# Redesigning a nanobody against acylphosphatase

The target is acylphosphatase: MKKRLEAKVYGRVQVVMFRDFTQRNARKLGLTGFARNETDGTVWVVAEGEEEKLKLLLAKLNRGPMFARVEEVEIEWKEPSGKFRDFAIEYAN

The starting nanobody, numbered sequentially like the target: ELQLVESGGGLVQAGGSLTVSCAASGRTSSIYSSGWSRQAPGKERELVAGITRRGRTPYADTVKGRFTISRDNAKNTLYLQMNSLKPEDTAMYYCAAELEVDDFDYEVYWGQGTQVTVSG

Here is the predicted structure of the unmutated complex.
């Protein structure tokens, strides 16, 4: 069943290739969406696809890439928008 | 296994330049990202620059515009060109690489470090 995962990742998670890590894992899992650095120091992740695959992505987010230290991941489950074609790295203004 | 060997550290005057290198051997085709971190005395290790398989290169704000990361895939070597060096750039510089191990896990390897000392 397709779902939407929205995640806010806390910790030492910016300038550590976290968004690249997220994109690579999401693409391997067939997920669409984006990851974005936020001004409060967190990483915002929106992913859509099969619920089982989204749970695997969430496990990856909790671990993080080699330079990261993930302290907490806040999540919400929502209905998918269906508007994403790939998994992108987005930038705040 | 992956082995990482740094070289090129040394003493340099403020305002000078230095290139450090990291030679990789072993499972180099499995590397999906690599980078440089540094640790100054009494400070936490911090990321200096990274490079992804697709070539994106994030930099710490403290080094943007002065440092350039690059790689030579034919030689399996990662470089950090450091220009306009400041005393606060003095640190042990470590090379690191993250290898993808199957679809479900990955491993991280670190070098032993190379010392960069910037004198005023």
């Amino acid at each position: 069943m397709k779902k939407r995962l929205e995640a806010k990742v806390y910790g030492r998670v910016q300038v550590v290739m976290f968004r690249d890590f997220t994109q690579r894992n999401a693409r391997k899992l067939g997920l669409t969406g984006f990851a974005r650095n936020e001004t409060d120091g967190t990483v915002w992740v929106v992913a859509e696809g099969e619920e089982e695959k989204l749970k695997l992505l969430l496990a990856k987010l909790n671990r993080g890439p080699m330079f990261a230290r993930v302290e907490e991941v806040e999540i919400e489950w929502k209905e998918p928008s269906g508007k994403f074609r790939d998994f992108a790295i987005e930038y705040a203004n | 296994e992956l082995q990482l060997v740094e070289s090129g550290g040394g003493l340099v005057q403020a305002g000078g330049s230095l290139t450090v290198s990291c030679a990789a051997s072993g499972r180099t085709s499995s590397i999906y990202s690599s980078g440089w971190s540094r640790q100054a005395p009494g400070k936490e290790r911090e990321l200096v620059a990274g490079i992804t398989r697709r070539g994106r290169t994030p930099y710490a704000d403290t080094v943007k515009g002065r440092f350039t990361i690059s790689r030579d895939n034919a030689k399996n070597t990662l470089y950090l060109q450091m220009n306009s060096l400041k005393p606060e750039d003095t640190a042990m510089y470590y090379c690191a690489a993250e290898l993808e191990v199957d679809d479900f896990d990955y491993e991280v390897y670190w070098g032993q470090g190379t010392q960069v000392t910037v004198s005023g």

Every effect on binding described here, like every structure, comes from computation rather than experiment.

## Trial 1

Q: The binder's Val108 rests against target Met66. What does V108L do?

A: It is disfavored by the calculation. No reliable pose emerges, so the contacts cannot explain why. The starting design remains the parent sequence, against which the next trial is compared.

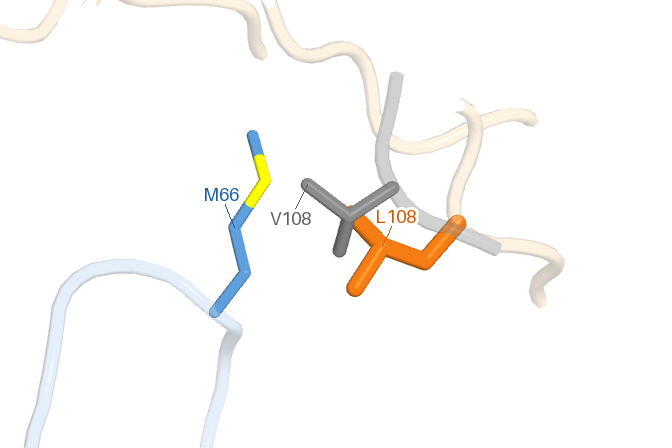
V108L beside Met66, with the old side chain gray, the new one orange and target residues blue. Only one of the repeated predictions is pictured each time, with dashes for its possible hydrogen bonds; the text counts only contacts that most of the models share.

## Trial 2

Q: Binder Glu100 forms salt bridges with target Arg24 and Lys28. What happens when E100D shortens it?

A: The substitution is predicted to improve binding and is carried forward. Asp100 keeps both bridges, while binder Glu98 gains one to target Arg24 and binder Phe104 reaches target Leu56. These neighboring adjustments may supply the benefit.

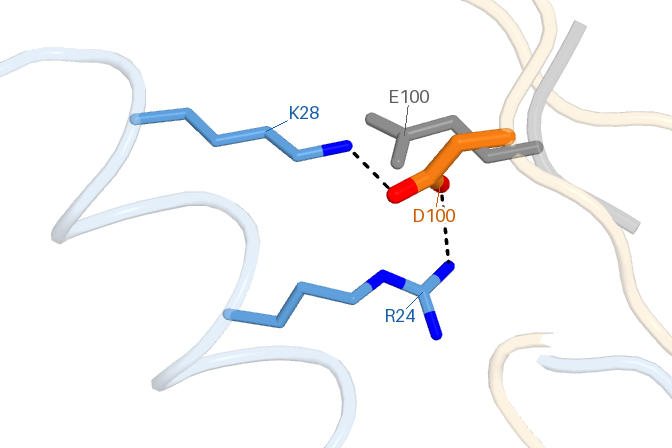
E100D with target Arg24 and Lys28.

## Trial 3

Q: Binder Ser33 and Pro58 touch target Met17, Arg53 has no steady partner, and Asp100 pairs with target Arg24 and Lys28. How do S33I, R53D, P58I and D100E fare together?

A: They outperform in silico, giving a new parent sequence. Ile33 contacts target Met17, Met66 and Phe67, Ile58 meets target Val16 and Met17, and Asp53 bridges to target Arg24. The restored Glu100 keeps both salt bridges. Fuller hydrophobic coverage and better charge matching probably help, though no single substitution can be credited.

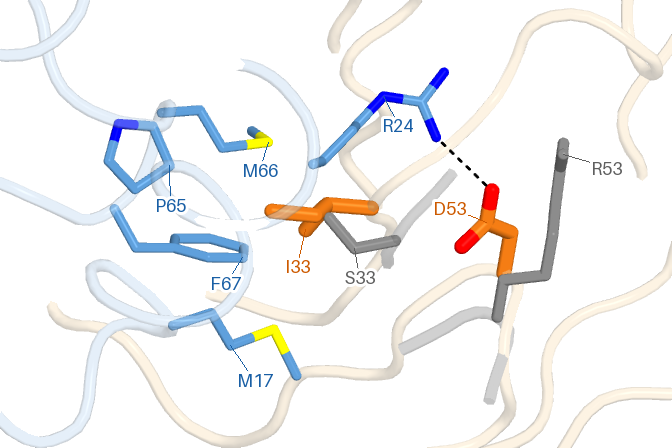
S33I and R53D with target Met17, Arg24, Met66 and Phe67.

## Trial 4

Q: Binder Arg56 pairs with target Asp20, and binder Glu98 with target Arg63. What comes of neutralizing both through R56L and E98Q?

A: The calculation favors the pair, and both are kept. Leu56 still lies against Asp20, and Gln98 retains a hydrogen bond to the target's Met66 backbone. Binder Tyr32 gains hydrogen bonds to target Asp20 and the Phe21 backbone. Neutral side chains may be cheaper to bury here, offsetting the lost salt bridges.

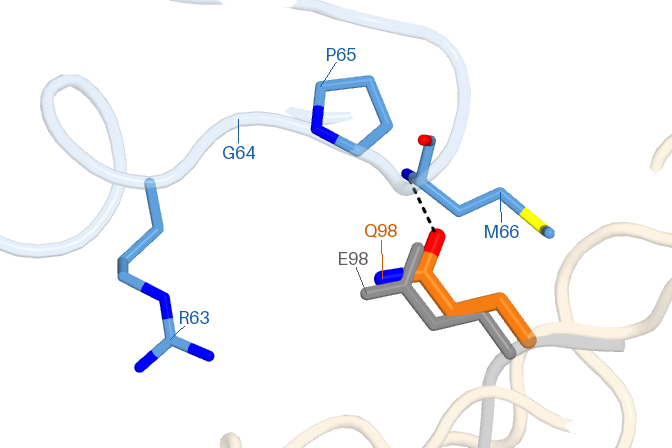
E98Q with target Arg63, Gly64, Pro65 and Met66.

## Trial 5

Q: Besides making those hydrogen bonds, binder Tyr32 leans on target Phe21 and Arg24, while binder Gly50 only grazes target Met17. What about Y32F with G50M?

A: The pair is predicted to impair binding greatly. Phe32 keeps the ring contacts but loses the hydrogen bonds, and Met50 reaches target Val16, Met17 and Phe67. Either the missing hydroxyl or the added bulk could be responsible.

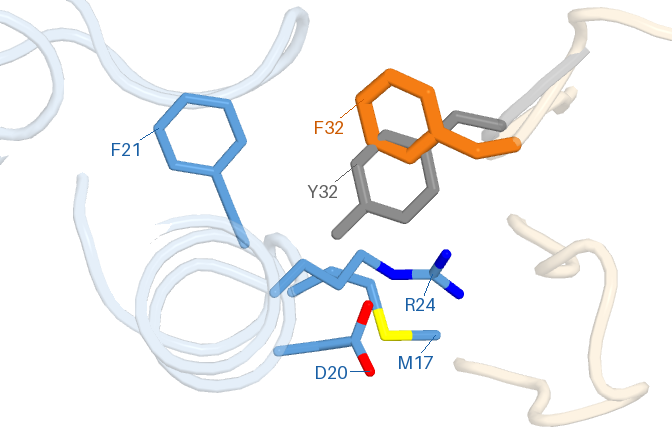
Y32F with target Asp20, Phe21 and Arg24.

## Trial 6

Q: Binder Thr52 sits against target Met17. How does T52M compare?

A: It underperforms in silico. Met52 extends to target Asp20, but binder Tyr32 and Leu56 lose their contacts with that residue. The longer side chain seems to displace its neighbors.

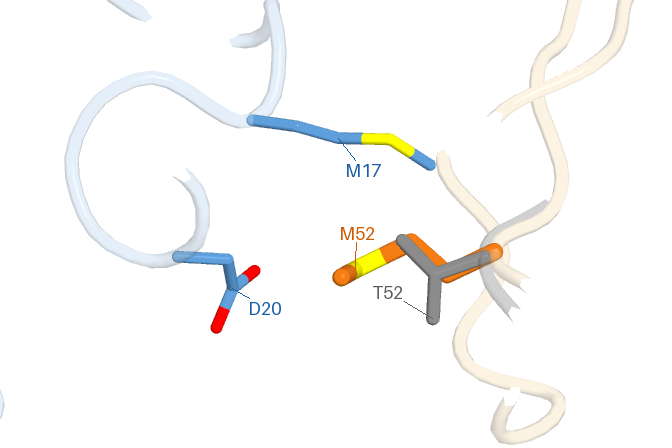
T52M with target Met17 and Asp20.

## Trial 7

Q: Binder Tyr106 lies against target Phe21 and Asn25, hydrogen bonding to the latter. What is the effect of Y106S?

A: It is strongly disfavored by the calculation. Ser106 finds a hydrogen bond to target Lys60, but the tyrosine's contacts vanish and binder Phe104 leaves target Lys28 and Leu29. The ring probably helps seat this loop on the target's helix.

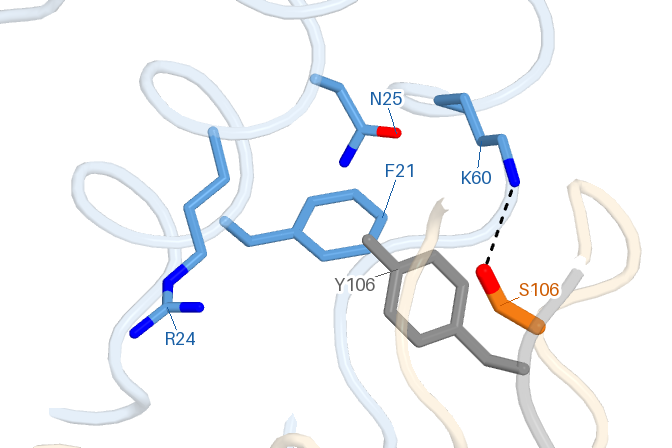
Y106S with target Phe21, Asn25 and Lys60.

## Trial 8

Q: Binder Ile51 hardly reaches target Met17, while binder Phe104 touches target Lys28 and Leu29. What follows from I51N and F104L?

A: Predicted binding improves, and both join the parent sequence. Asn51 stays marginal. Leu104 adds target Asn25 to the existing contacts and keeps a backbone hydrogen bond to target Lys60, while binder Arg54 gains a hydrogen bond to target Gln23. Leucine may fit the helix more snugly, although its effect is not isolated.

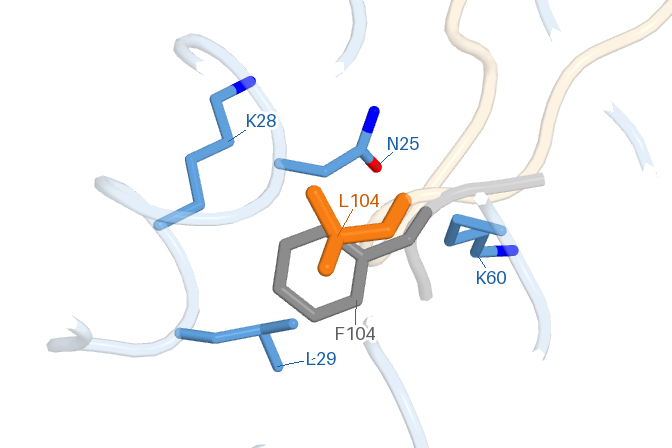
F104L with target Asn25, Lys28, Leu29 and Lys60.

## Trial 9

Q: Binder Tyr32 still engages target Asp20, Phe21 and Arg24. What does Y32W change?

A: It underperforms by a wide margin in silico. Trp32 touches Phe21 and Arg24 but makes neither of tyrosine's hydrogen bonds. As with phenylalanine, an aromatic ring alone appears insufficient, and the larger ring may also fit poorly.

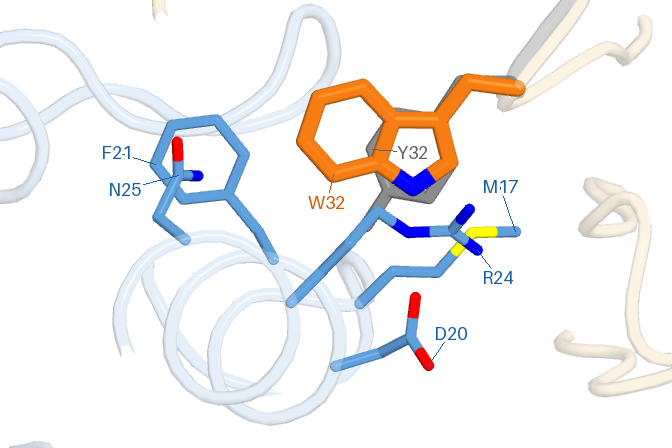
Y32W with target Asp20, Phe21, Arg24 and Asn25.

## Trial 10

Q: Binder Ile33 covers target Met17, Met66 and Phe67, Asp53 pairs with target Arg24, Leu104 lies along the helix, and Tyr109 brushes target Met66. How do I33A, D53P, L104I and Y109W fare?

A: The calculation heavily disfavors them. Ala33 scarcely reaches the target, Pro53 and Trp109 have no stable partners, and Ile104 shifts to target Leu56. Lost packing and the missing salt bridge probably both contribute.

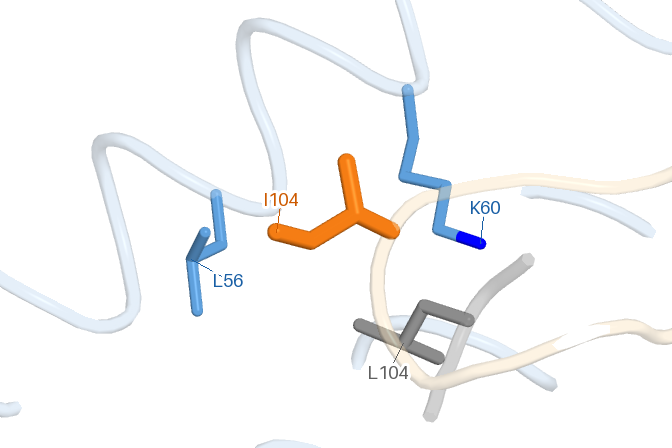
L104I with target Leu56 and Lys60, the old binder overlaid on the new pose.

## Trial 11

Q: Binder Leu104 contacts target Asn25, Lys28 and Leu29. What does L104I do alone?

A: It is predicted to impair binding. Ile104 keeps its backbone hydrogen bond to target Lys60 but loses the helix contacts. Since the two residues are isomers, shape is the likely cause: isoleucine branches closer to the backbone.

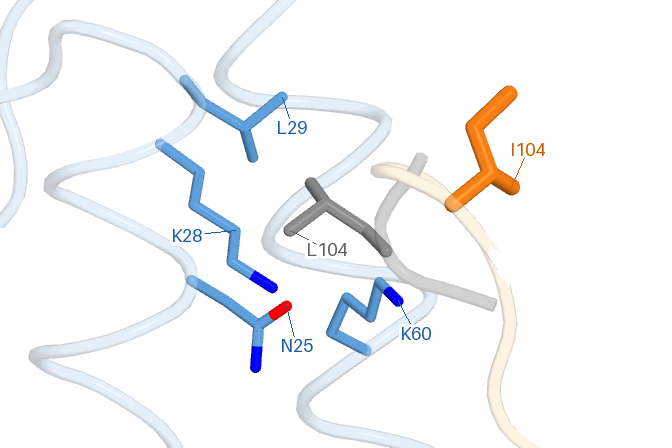
L104I with target Asn25, Lys28, Leu29 and Lys60.

## Trial 12

Q: Binder Gly35 just skims target Phe67, and binder Glu100 bridges target Arg24 and Lys28. What happens with G35R and E100Y?

A: The variant falls far behind in silico and has no trustworthy pose. Tyrosine cannot form those salt bridges, and a bulky, charged arginine may suit Phe67 poorly, but both explanations rest on chemistry alone.

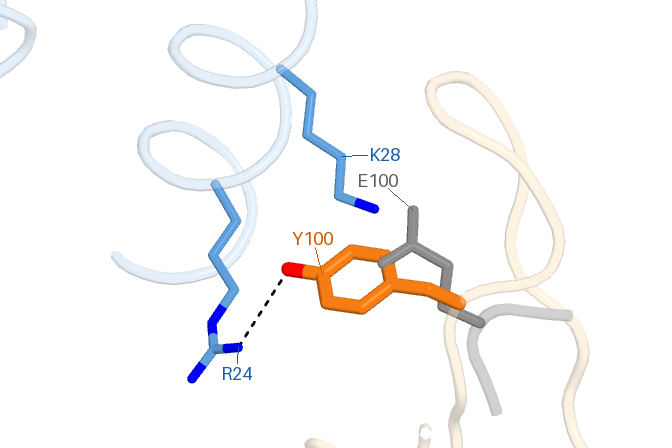
E100Y with target Arg24 and Lys28.

## Trial 13

Q: Binder Ile33 sits on the target's hydrophobic patch, and binder Gln98 contacts target Pro65 and Met66. What about I33A with Q98L?

A: Predicted binding drops sharply, and the pose is uncertain. Alanine offers less hydrophobic surface, and leucine's side chain cannot hydrogen bond to the Met66 backbone. Either loss might matter.

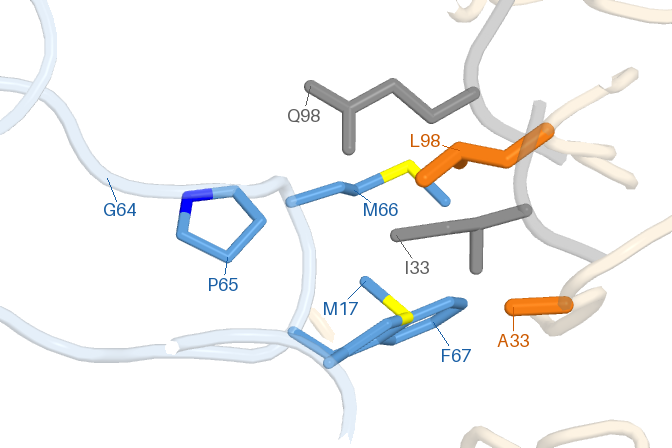
I33A and Q98L with target Met17, Pro65, Met66 and Phe67.

## Trial 14

Q: Binder Ile33, Ile58 and, faintly, Asn51 touch target Met17, while binder Gln98 holds target Met66. What if I33S, N51I, I58P and Q98E restore their starting identities?

A: The calculation finds little difference, and the parent sequence stands. Ser33 makes only light contact, Pro58 loses target Val16, and binder Tyr32 loses its hydrogen bonds. Glu98 regains its salt bridge to target Arg63, which may compensate. The lost contacts thus seem dispensable in some combinations.

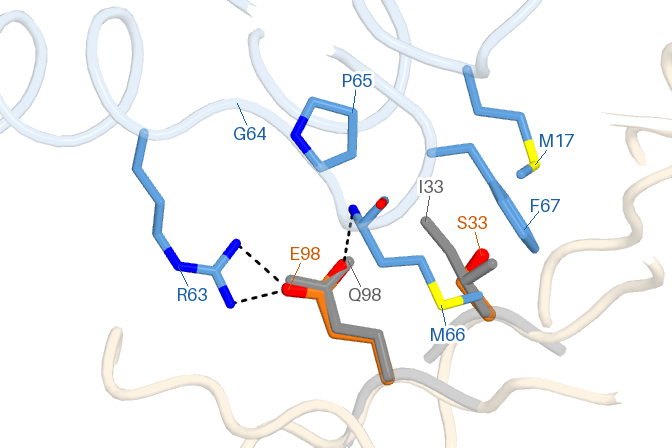
Q98E and I33S with target Met17, Arg63, Met66 and Phe67.

## Trial 15

Q: Binder Ala96 meets target Met66 and Phe67, and binder Leu104 meets target Asn25, Lys28 and Leu29. How do A96V and L104D compare?

A: They are strongly disfavored by the calculation. Val96 keeps alanine's partners, but Asp104 loses the helix contacts and binder Tyr106 lets go of Asn25. This suggests that charge is unwelcome at position 104, though valine may share the blame.

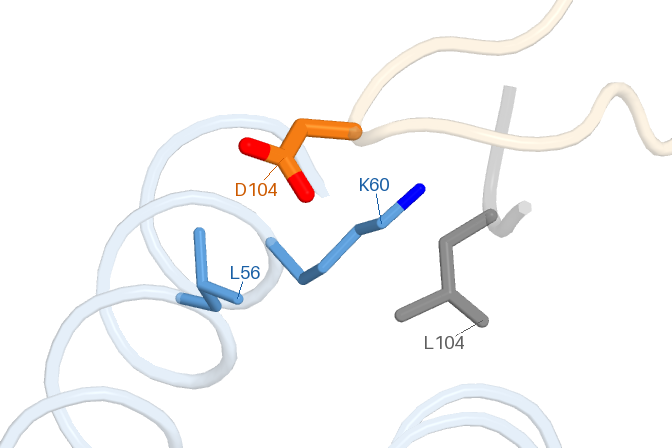
L104D with target Leu56 and Lys60, the old binder overlaid on the new pose.

## Trial 16

Q: Binder Ile33 touches target Met17, Met66 and Phe67, and binder Ile58 spans target Val15, Val16 and Met17. What results from I33V and I58D?

A: A large loss of binding is predicted. Both positions keep their partners, and Asp58 even hydrogen bonds to the Val16 and Met17 backbone. The cost of burying a charge on this nonpolar loop may outweigh those bonds, although the smaller valine could contribute.

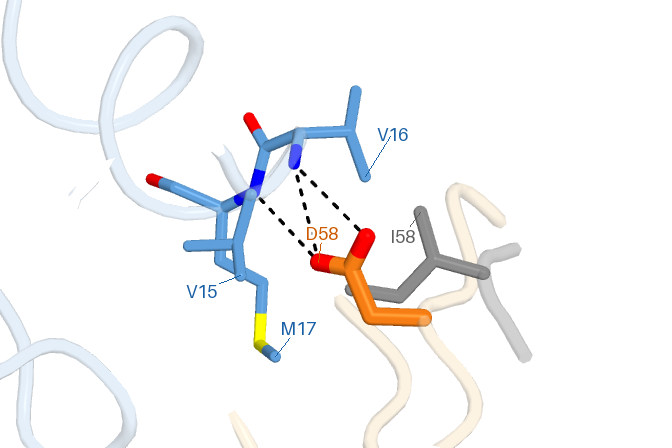
I58D with target Val15, Val16 and Met17.

## Trial 17

Q: Binder Arg54 engages target Asp20 and Gln23 but sits near the target's like-charged Arg27, and binder Val108 touches target Met66. What do R54H and V108L do?

A: They roughly match the parent sequence in silico and are not adopted. His54 hydrogen bonds to Asp20, perhaps trading a salt bridge for less repulsion. Leu108 keeps the Met66 contact, so its earlier penalty may depend on context.

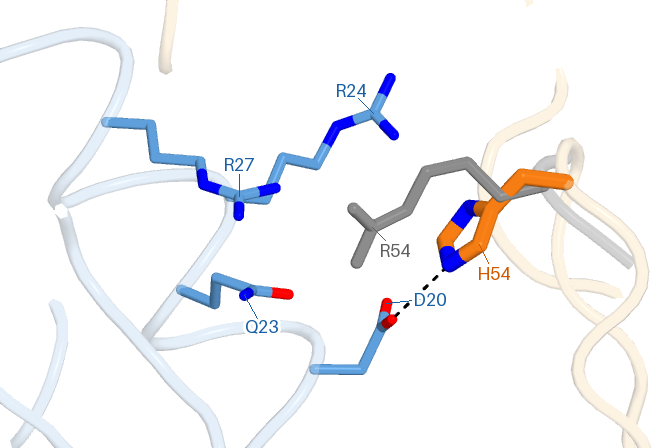
R54H with target Asp20, Gln23 and Arg27.

## Trial 18

Q: Binder Tyr106 rests on target Phe21 and hydrogen bonds to target Asn25. How does Y106Q fare?

A: It is predicted to impair binding severely. Gln106 makes only glancing contacts, and binder Leu104 slips off target Asn25 and Lys28. As with serine, a polar group apparently cannot replace the ring.

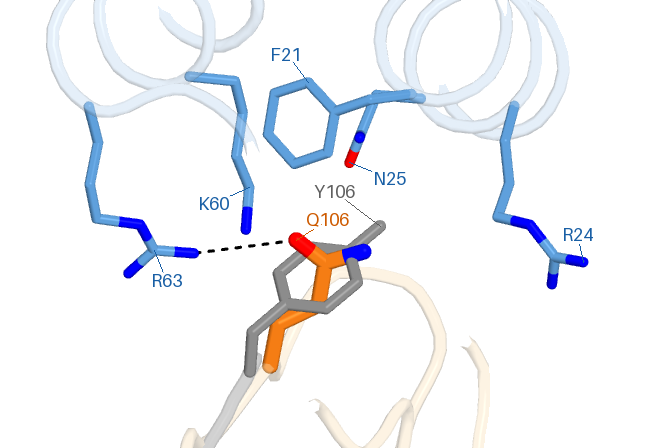
Y106Q with target Phe21, Asn25, Lys60 and Arg63.

## What the target wants

The best design comes from trial 8 and far outperforms the start in silico. It carries S33I, I51N, R53D, R56L, P58I, E98Q and F104L.

Its sequence: ELQLVESGGGLVQAGGSLTVSCAASGRTSSIYISGWSRQAPGKERELVAGNTDRGLTIYADTVKGRFTISRDNAKNTLYLQMNSLKPEDTAMYYCAAQLEVDDLDYEVYWGQGTQVTVSG

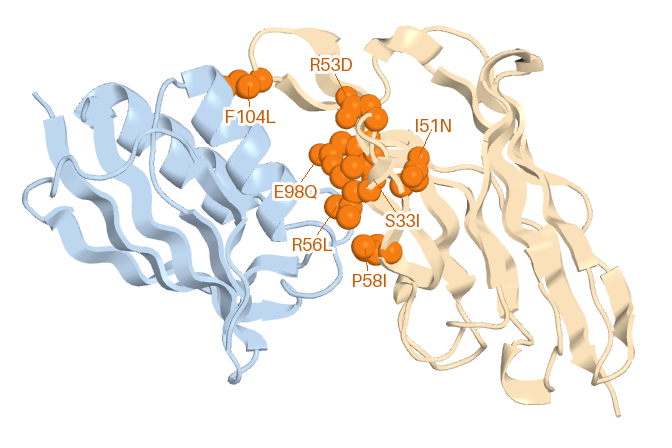
The final complex, with the target pale blue, the binder pale orange and side chains that differ from the start as orange spheres.

Along the target helix from Asp20 to Leu29, the predictions favor tyrosine at binder positions 32 and 106, combining ring packing with hydrogen bonds, and leucine over isoleucine at 104. These preferences, supported by single substitutions, are the clearest.

Evidence from combined substitutions favors acidic binder residues at 53 and 100, facing the target's basic Arg24 and Lys28. It also supports nonpolar side chains at 33 and 58 over target Val15 to Met17, Met66 and Phe67, and a residue at 98 that can hydrogen bond to the Met66 backbone. The starting residues at 33, 51, 58 and 98 nevertheless do about as well when restored together.

The predictions argue against aspartate at binder positions 58 and 104, extra bulk at 52 and possibly at 35 and 50, and giving up a well-seated ring for a smaller polar side chain.